The target is the nitrogenase iron-molybdenum cofactor biosynthesis protein NifX from Methanothermobacter.

Target sequence: MMVIHVIRIAVASDDGRYVNRHFADADAFIVFERIDNEIKFSEIRKLDGGKIEKHDDRWRRVLDLIDDCEIVICRRIGEKPLEEAKRRGVIVFESDDGIAAAILKSLTELNISCRV

Starting nanobody, numbered sequentially along the chain: QVQLVESGGGLVQPGGSLRLSCAASGFTFSGYVDIWVRQAPGKGPEWIAYIKPGGSPHRDDSTKGRFTISRDNAKNTLYLQMTSLKPEDTALYYCARWDSEYVALDYRGPGTQVTVSS

None of these binders has been made or assayed, so every structure and binding effect here is a computed prediction.

## Mutant 1: V33L

The starting nanobody is our reference, the best design so far, and it has no reliable pose on NifX from which to read contacts. What does V33L do by lengthening a hydrophobic side chain in its CDR1?

The swap is computed to be unfavorable, and V33 stays. The mutant cannot be placed reliably either, so contacts offer no explanation.

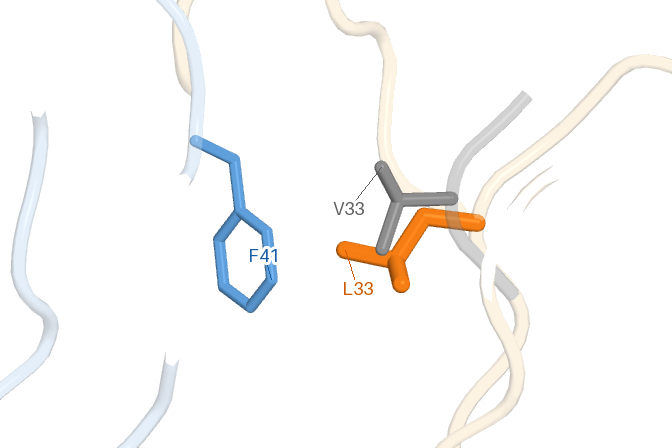
V33L beside target F41, with the old side chain in gray, the new one in orange and the target in blue. Only one of the repeated predictions is pictured each time, with dashes for its possible hydrogen bonds; the text counts only contacts that most of the models share.

## Mutant 2: S100F

Binder S100 lies in CDR3, with its contacts likewise unknown. How does S100F, from a small hydroxyl side chain to an aromatic ring, fare?

It is predicted to be harmful and is dropped. The pose remains uncertain, so the cause cannot be traced to a particular contact.

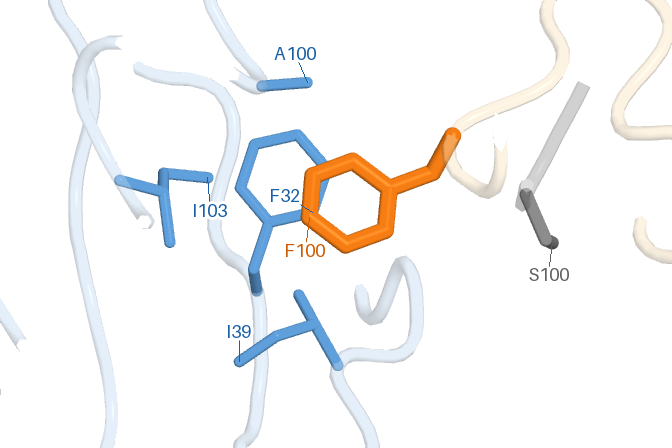
S100F with target F32, I39, A100 and I103.

## Mutant 3: Y102Q

No contacts can be assigned to binder Y102, also in CDR3. What happens when Y102Q trades its ring for a flexible amide?

This swap is computed to be favorable, and the mutant becomes the reference. The nanobody now has a credible pose, although Q102 only grazes target A100. So faint a contact hardly explains the gain; perhaps the tyrosine hinders the loop from settling against NifX.

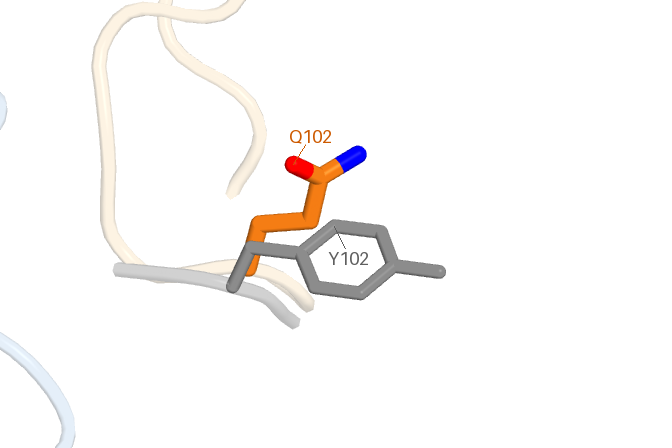
Y102Q, with no target residue near enough to draw.

## Mutant 4: W98H

In the new reference, W98 of CDR3 rests against target G16, I30, F32 and F41. What follows from W98H, which puts a smaller, more polar ring there?

The change is predicted to be very harmful, so W98 is kept. The mutant no longer docks convincingly. Histidine probably cannot cover this largely hydrophobic patch as the broad indole of tryptophan does.

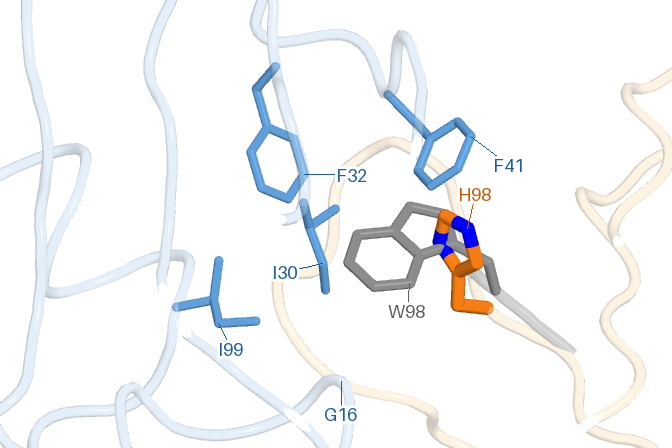
W98H laid onto the reference pose, with target G16, I30, F32, F41 and I99.

## Mutant 5: K52N

Binder K52, in CDR2, hydrogen-bonds to the backbone of S42 in a target strand. How does the shorter, neutral side chain of K52N compare?

It is computed to be strongly unfavorable, and lysine remains. No dependable pose emerges. Asparagine can also donate hydrogen bonds, but it may be too short to reach the target backbone.

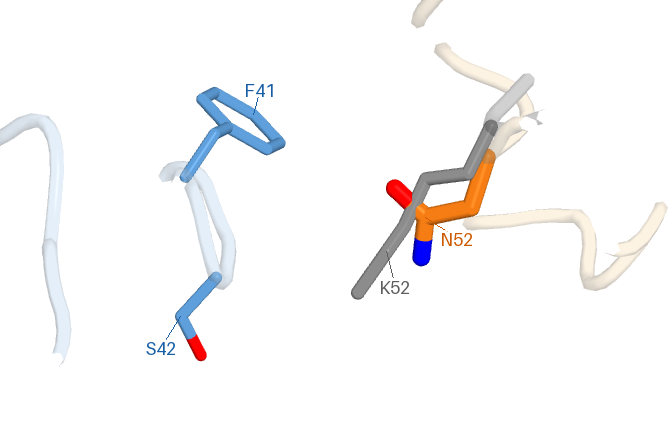
K52N near target F41 and S42.

## Mutant 6: Y107P

At the end of CDR3, binder Y107 makes only glancing contact with target R17. What is the effect of Y107P?

Proline is predicted to be very harmful and is not carried forward. The pose becomes uncertain, which the loss of so light a contact is unlikely to explain. Proline restricts the backbone and removes its NH group, so it may distort the base of the loop.

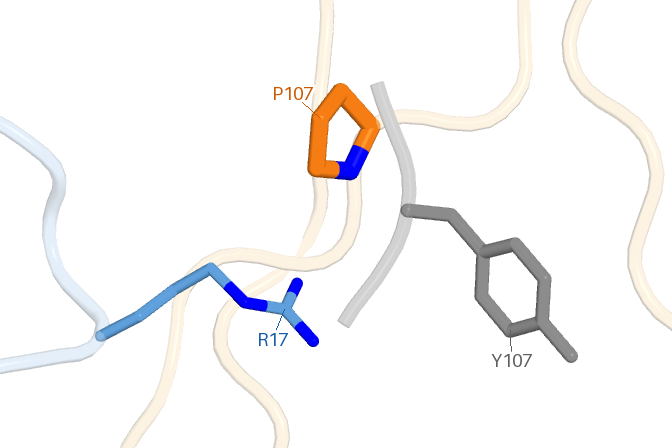
Y107P next to target R17.

## Mutant 7: L105M

Binder L105 in CDR3 lies against target G16, and its backbone hydrogen-bonds to the G16 backbone and to target R17. What does L105M do by substituting an unbranched hydrophobic side chain?

The swap is computed to be unfavorable, leaving the reference as it is. The mutant has no trustworthy pose. Methionine has the same backbone groups, so leucine's branched, less flexible shape may be what seats this segment on the target loop.

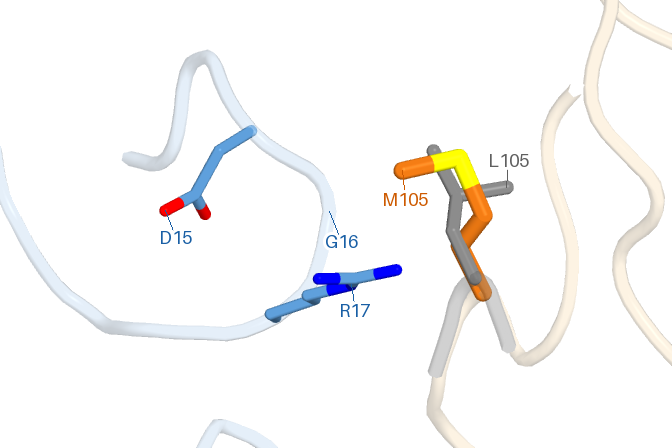
L105M with target D15, G16 and R17.

## Mutant 8: Y107E

Binder Y107 brushes the positively charged target R17. How does the design respond when Y107E places a negative charge there?

Glutamate is predicted to be harmful, though less so than proline, and tyrosine stays. E107 still only skims R17, with no salt bridge evident. Both swaps at this position suggest that the tyrosine may matter mainly as a support for CDR3.

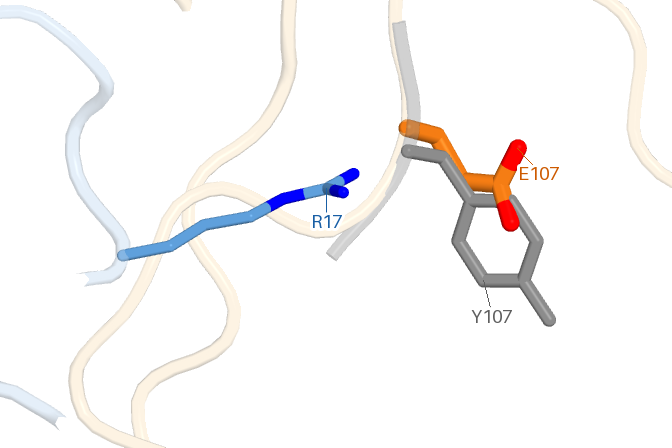
Y107E next to target R17.

## Mutant 9: S100D

In the reference, which carries Y102Q, binder S100 has no consistent contact with NifX. What comes of giving it a short acidic side chain through S100D?

The swap is predicted to be helpful, making Y102Q/S100D the reference. D100 lies against target K40 and hydrogen-bonds to the backbone of target F41, while binder V103 gains packing with target I39. The carboxylate probably accepts a bond from the strand's backbone NH and steadies CDR3, with the nearby lysine perhaps suiting its charge.

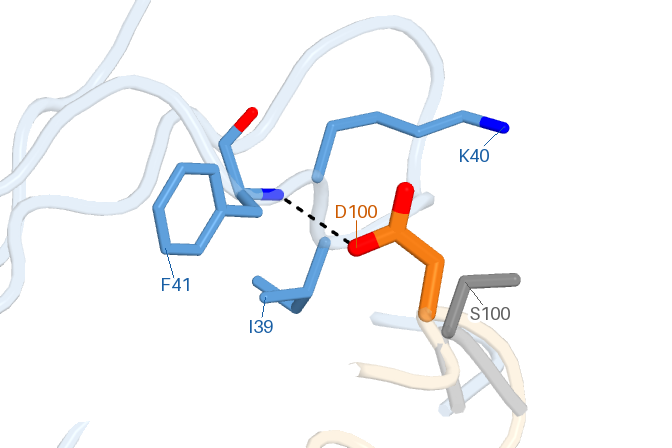
S100D with target I39, K40 and F41.

## Mutant 10: W98S

Binder W98 still covers target G16, I30, F32 and F41. What happens when W98S replaces the ring system with a small polar group?

The result is computed to be strongly unfavorable, and W98 is retained. As with histidine, the nanobody cannot be placed with confidence. Together the two mutants suggest that this patch needs a large hydrophobic surface against it.

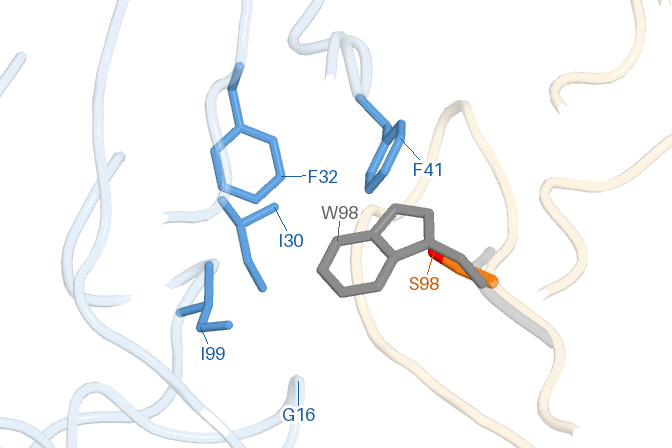
W98S laid onto the reference pose, with target G16, I30, F32, F41 and I99.

## Mutant 11: D34M

Binder D34, in CDR1, makes no lasting contact with the target. How does D34M, from acidic to hydrophobic, turn out?

It is computed to be favorable, and Y102Q/S100D/D34M becomes the reference. M34 has no regular target contact either, but the interface shifts elsewhere. Binder I35 now meets target I44, the backbone of binder I48 hydrogen-bonds to target K46, and binder K52 rests against target S42. The salt bridge from binder E46 to target K46 disappears, as does the hydrogen bond from binder Y50 to the backbone of target I44.

The benefit seems indirect. Methionine may fit better within the nanobody and so adjust the face it presents to NifX.

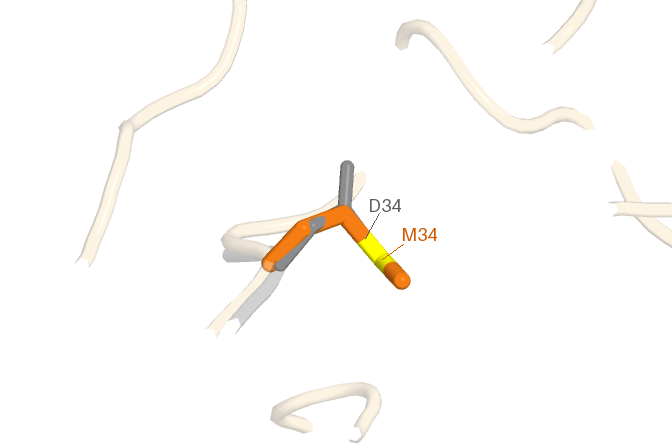
D34M, with no target residue near enough to draw.

## Mutant 12: V103L

Binder V103 in CDR3 nestles among target F32 and I39, both in strands, and target A100 in a helix. What does the extra carbon of V103L do?

It is predicted to be harmless but brings no clear gain, so the reference keeps valine. Leucine touches the same residues, suggesting that this hydrophobic site has some room. Elsewhere, binder I35, W47 and W98 lose their packing with target I44, D15 and G16, respectively, at no evident net cost.

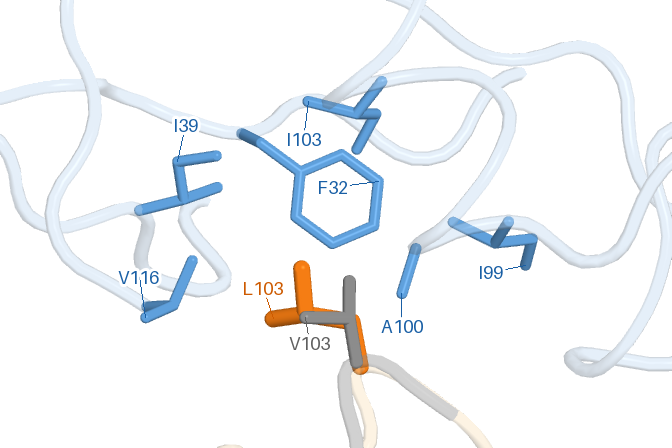
V103L among target F32, I39, I99, A100, I103 and V116.

## Mutant 13: D100W

Binder D100 hydrogen-bonds to the backbone of target F41. How does a large aromatic side chain fare in its place, in D100W?

Tryptophan is predicted to be very harmful, and aspartate stays. The mutant lacks a reliable pose. The indole cannot stand in for a carboxylate as a hydrogen-bond acceptor, and its bulk may crowd the target strand.

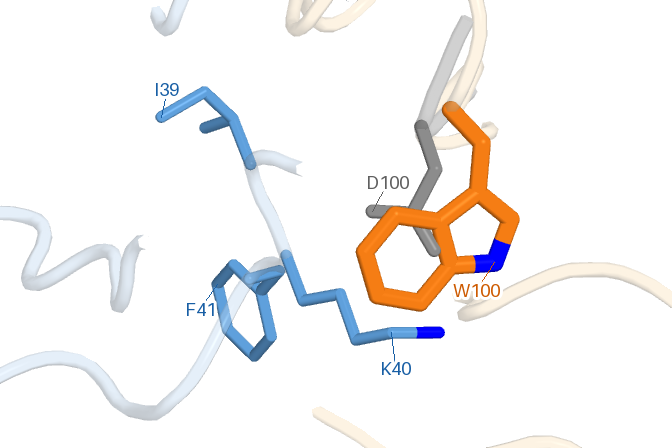
D100W with target I39, K40 and F41.

## Mutant 14: L105R

Binder L105 continues to sit against target G16, bonding through its backbone to target G16 and R17. What follows when L105R introduces a long, positively charged side chain?

This swap is computed to be strongly unfavorable and is set aside. No convincing pose remains. Arginine may be too long for the site, and its charge could be repelled by target R17.

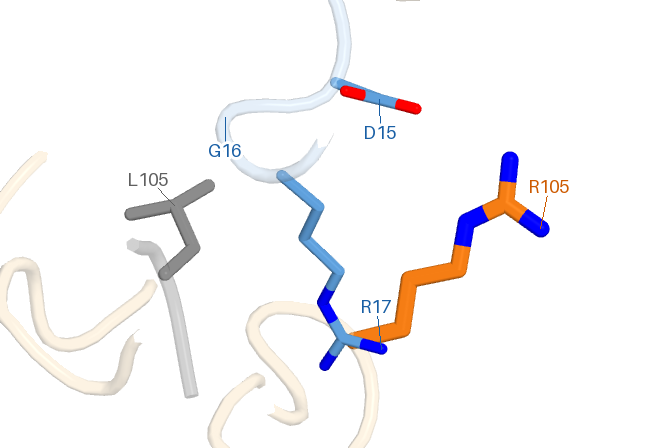
L105R laid onto the reference pose, with target D15, G16 and R17.

## Mutant 15: L105Q

What about L105Q, which puts a neutral polar side chain at the same binder position, against target G16 and R17?

Glutamine is predicted to be harmful, though less so than arginine, and leucine is kept. Q105 preserves the packing and the backbone hydrogen bonds. Binder E46 regains its salt bridge with target K46, and binder W47 moves its hydrogen bond from the backbone of target S13 to that of D14. Packing is lost between binder I35 and target I44, and between binder W47 and target D15.

The local contacts do not explain the decline. Taken with methionine and arginine, it suggests that leucine's compact hydrophobic shape helps align the wider interface.

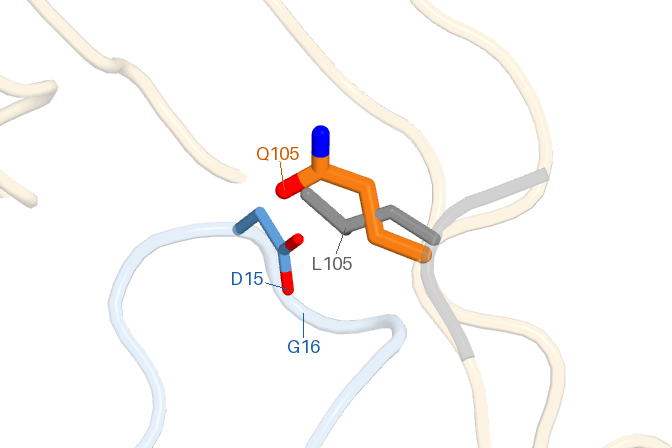
L105Q with target D15 and G16.

## Mutant 16: D106Y

Binder D106, in CDR3, just reaches target R17. What happens when D106Y exchanges its carboxylate for an aromatic ring?

The exchange is computed to be strongly unfavorable, so D106 remains. Y106 does lie against R17, but binder I35, K52 and W98 lose their packing with target I44, F41 and G16, respectively. The ring may gain its contact by nudging the rest of the binder out of place, and removing a negative charge near R17 could add to the cost.

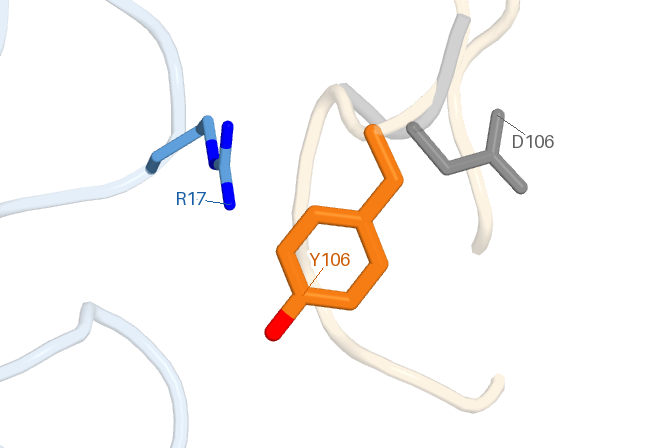
D106Y next to target R17.

## Mutant 17: D100I

The reference has binder D100 hydrogen-bonded to the backbone of target F41. How does D100I, with a branched hydrophobic side chain, compare?

It is predicted to be very harmful, and the reference is unchanged. The pose can no longer be trusted. Isoleucine is much smaller than tryptophan, so bulk alone is an unlikely explanation for both; the loss of aspartate's charge and hydrogen bond fits better.

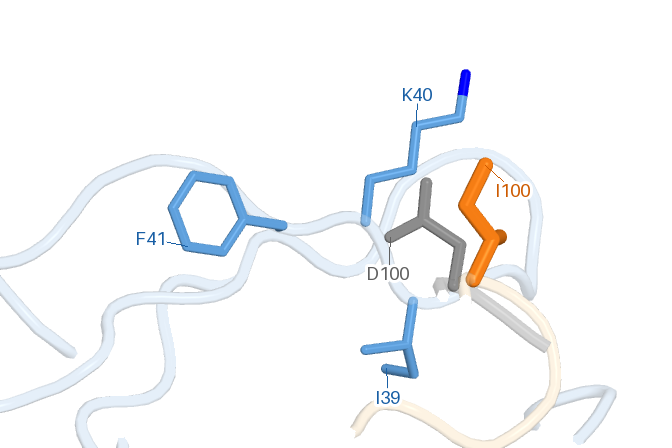
D100I with target I39, K40 and F41.

## What the predictions favor

The best design overall is D34M/S100D/Y102Q. It is computed to be far more favorable than the starting nanobody, and its interface is modelled with confidence.

Final sequence: QVQLVESGGGLVQPGGSLRLSCAASGFTFSGYVMIWVRQAPGKGPEWIAYIKPGGSPHRDDSTKGRFTISRDNAKNTLYLQMTSLKPEDTALYYCARWDDEQVALDYRGPGTQVTVSS

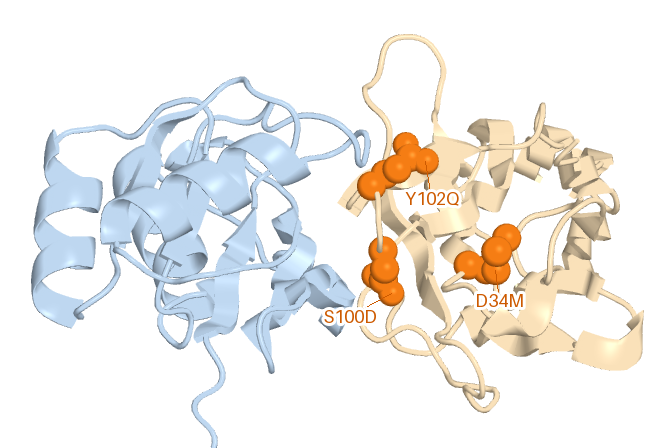
The whole final complex, with NifX in pale blue, the nanobody in pale orange and the side chains that differ from the start as orange spheres.

The predictions favor a CDR3 that covers the hydrophobic face of the NifX strands and hydrogen-bonds to the backbone beside it. Binder position 98 does best with tryptophan, spread over target G16, I30, F32 and F41. Position 103 accepts valine or leucine against target F32, I39 and A100. Position 100 prefers aspartate, bonded to the backbone of target F41, and position 105 prefers leucine at the target's G16 and R17 loop. In CDR2, the long lysine at 52 is favored for reaching the backbone of target S42.

The modelled interface extends well beyond these positions. Binder V33, I35 and Y50 line the target strand from F41 to I44. In the framework, P45 meets target D14, while W47 bonds to the backbone of target S13 and lies across the adjoining loop, I30 and I44. Target K46 makes a salt bridge with binder D60 and hydrogen bonds with binder S62 and the backbones of W47 and I48. Of this group, only V33 is varied here, so the preferences of the others remain open.

Binder positions with little or no target contact also matter. The predictions prefer methionine to aspartate at 34 and glutamine to tyrosine at 102, and they favor keeping D106 and Y107. They argue against smaller polar residues at 98, hydrophobic ones at 100, a shorter neutral one at 52, a positive charge at 105, an aromatic ring at 106 and proline at 107.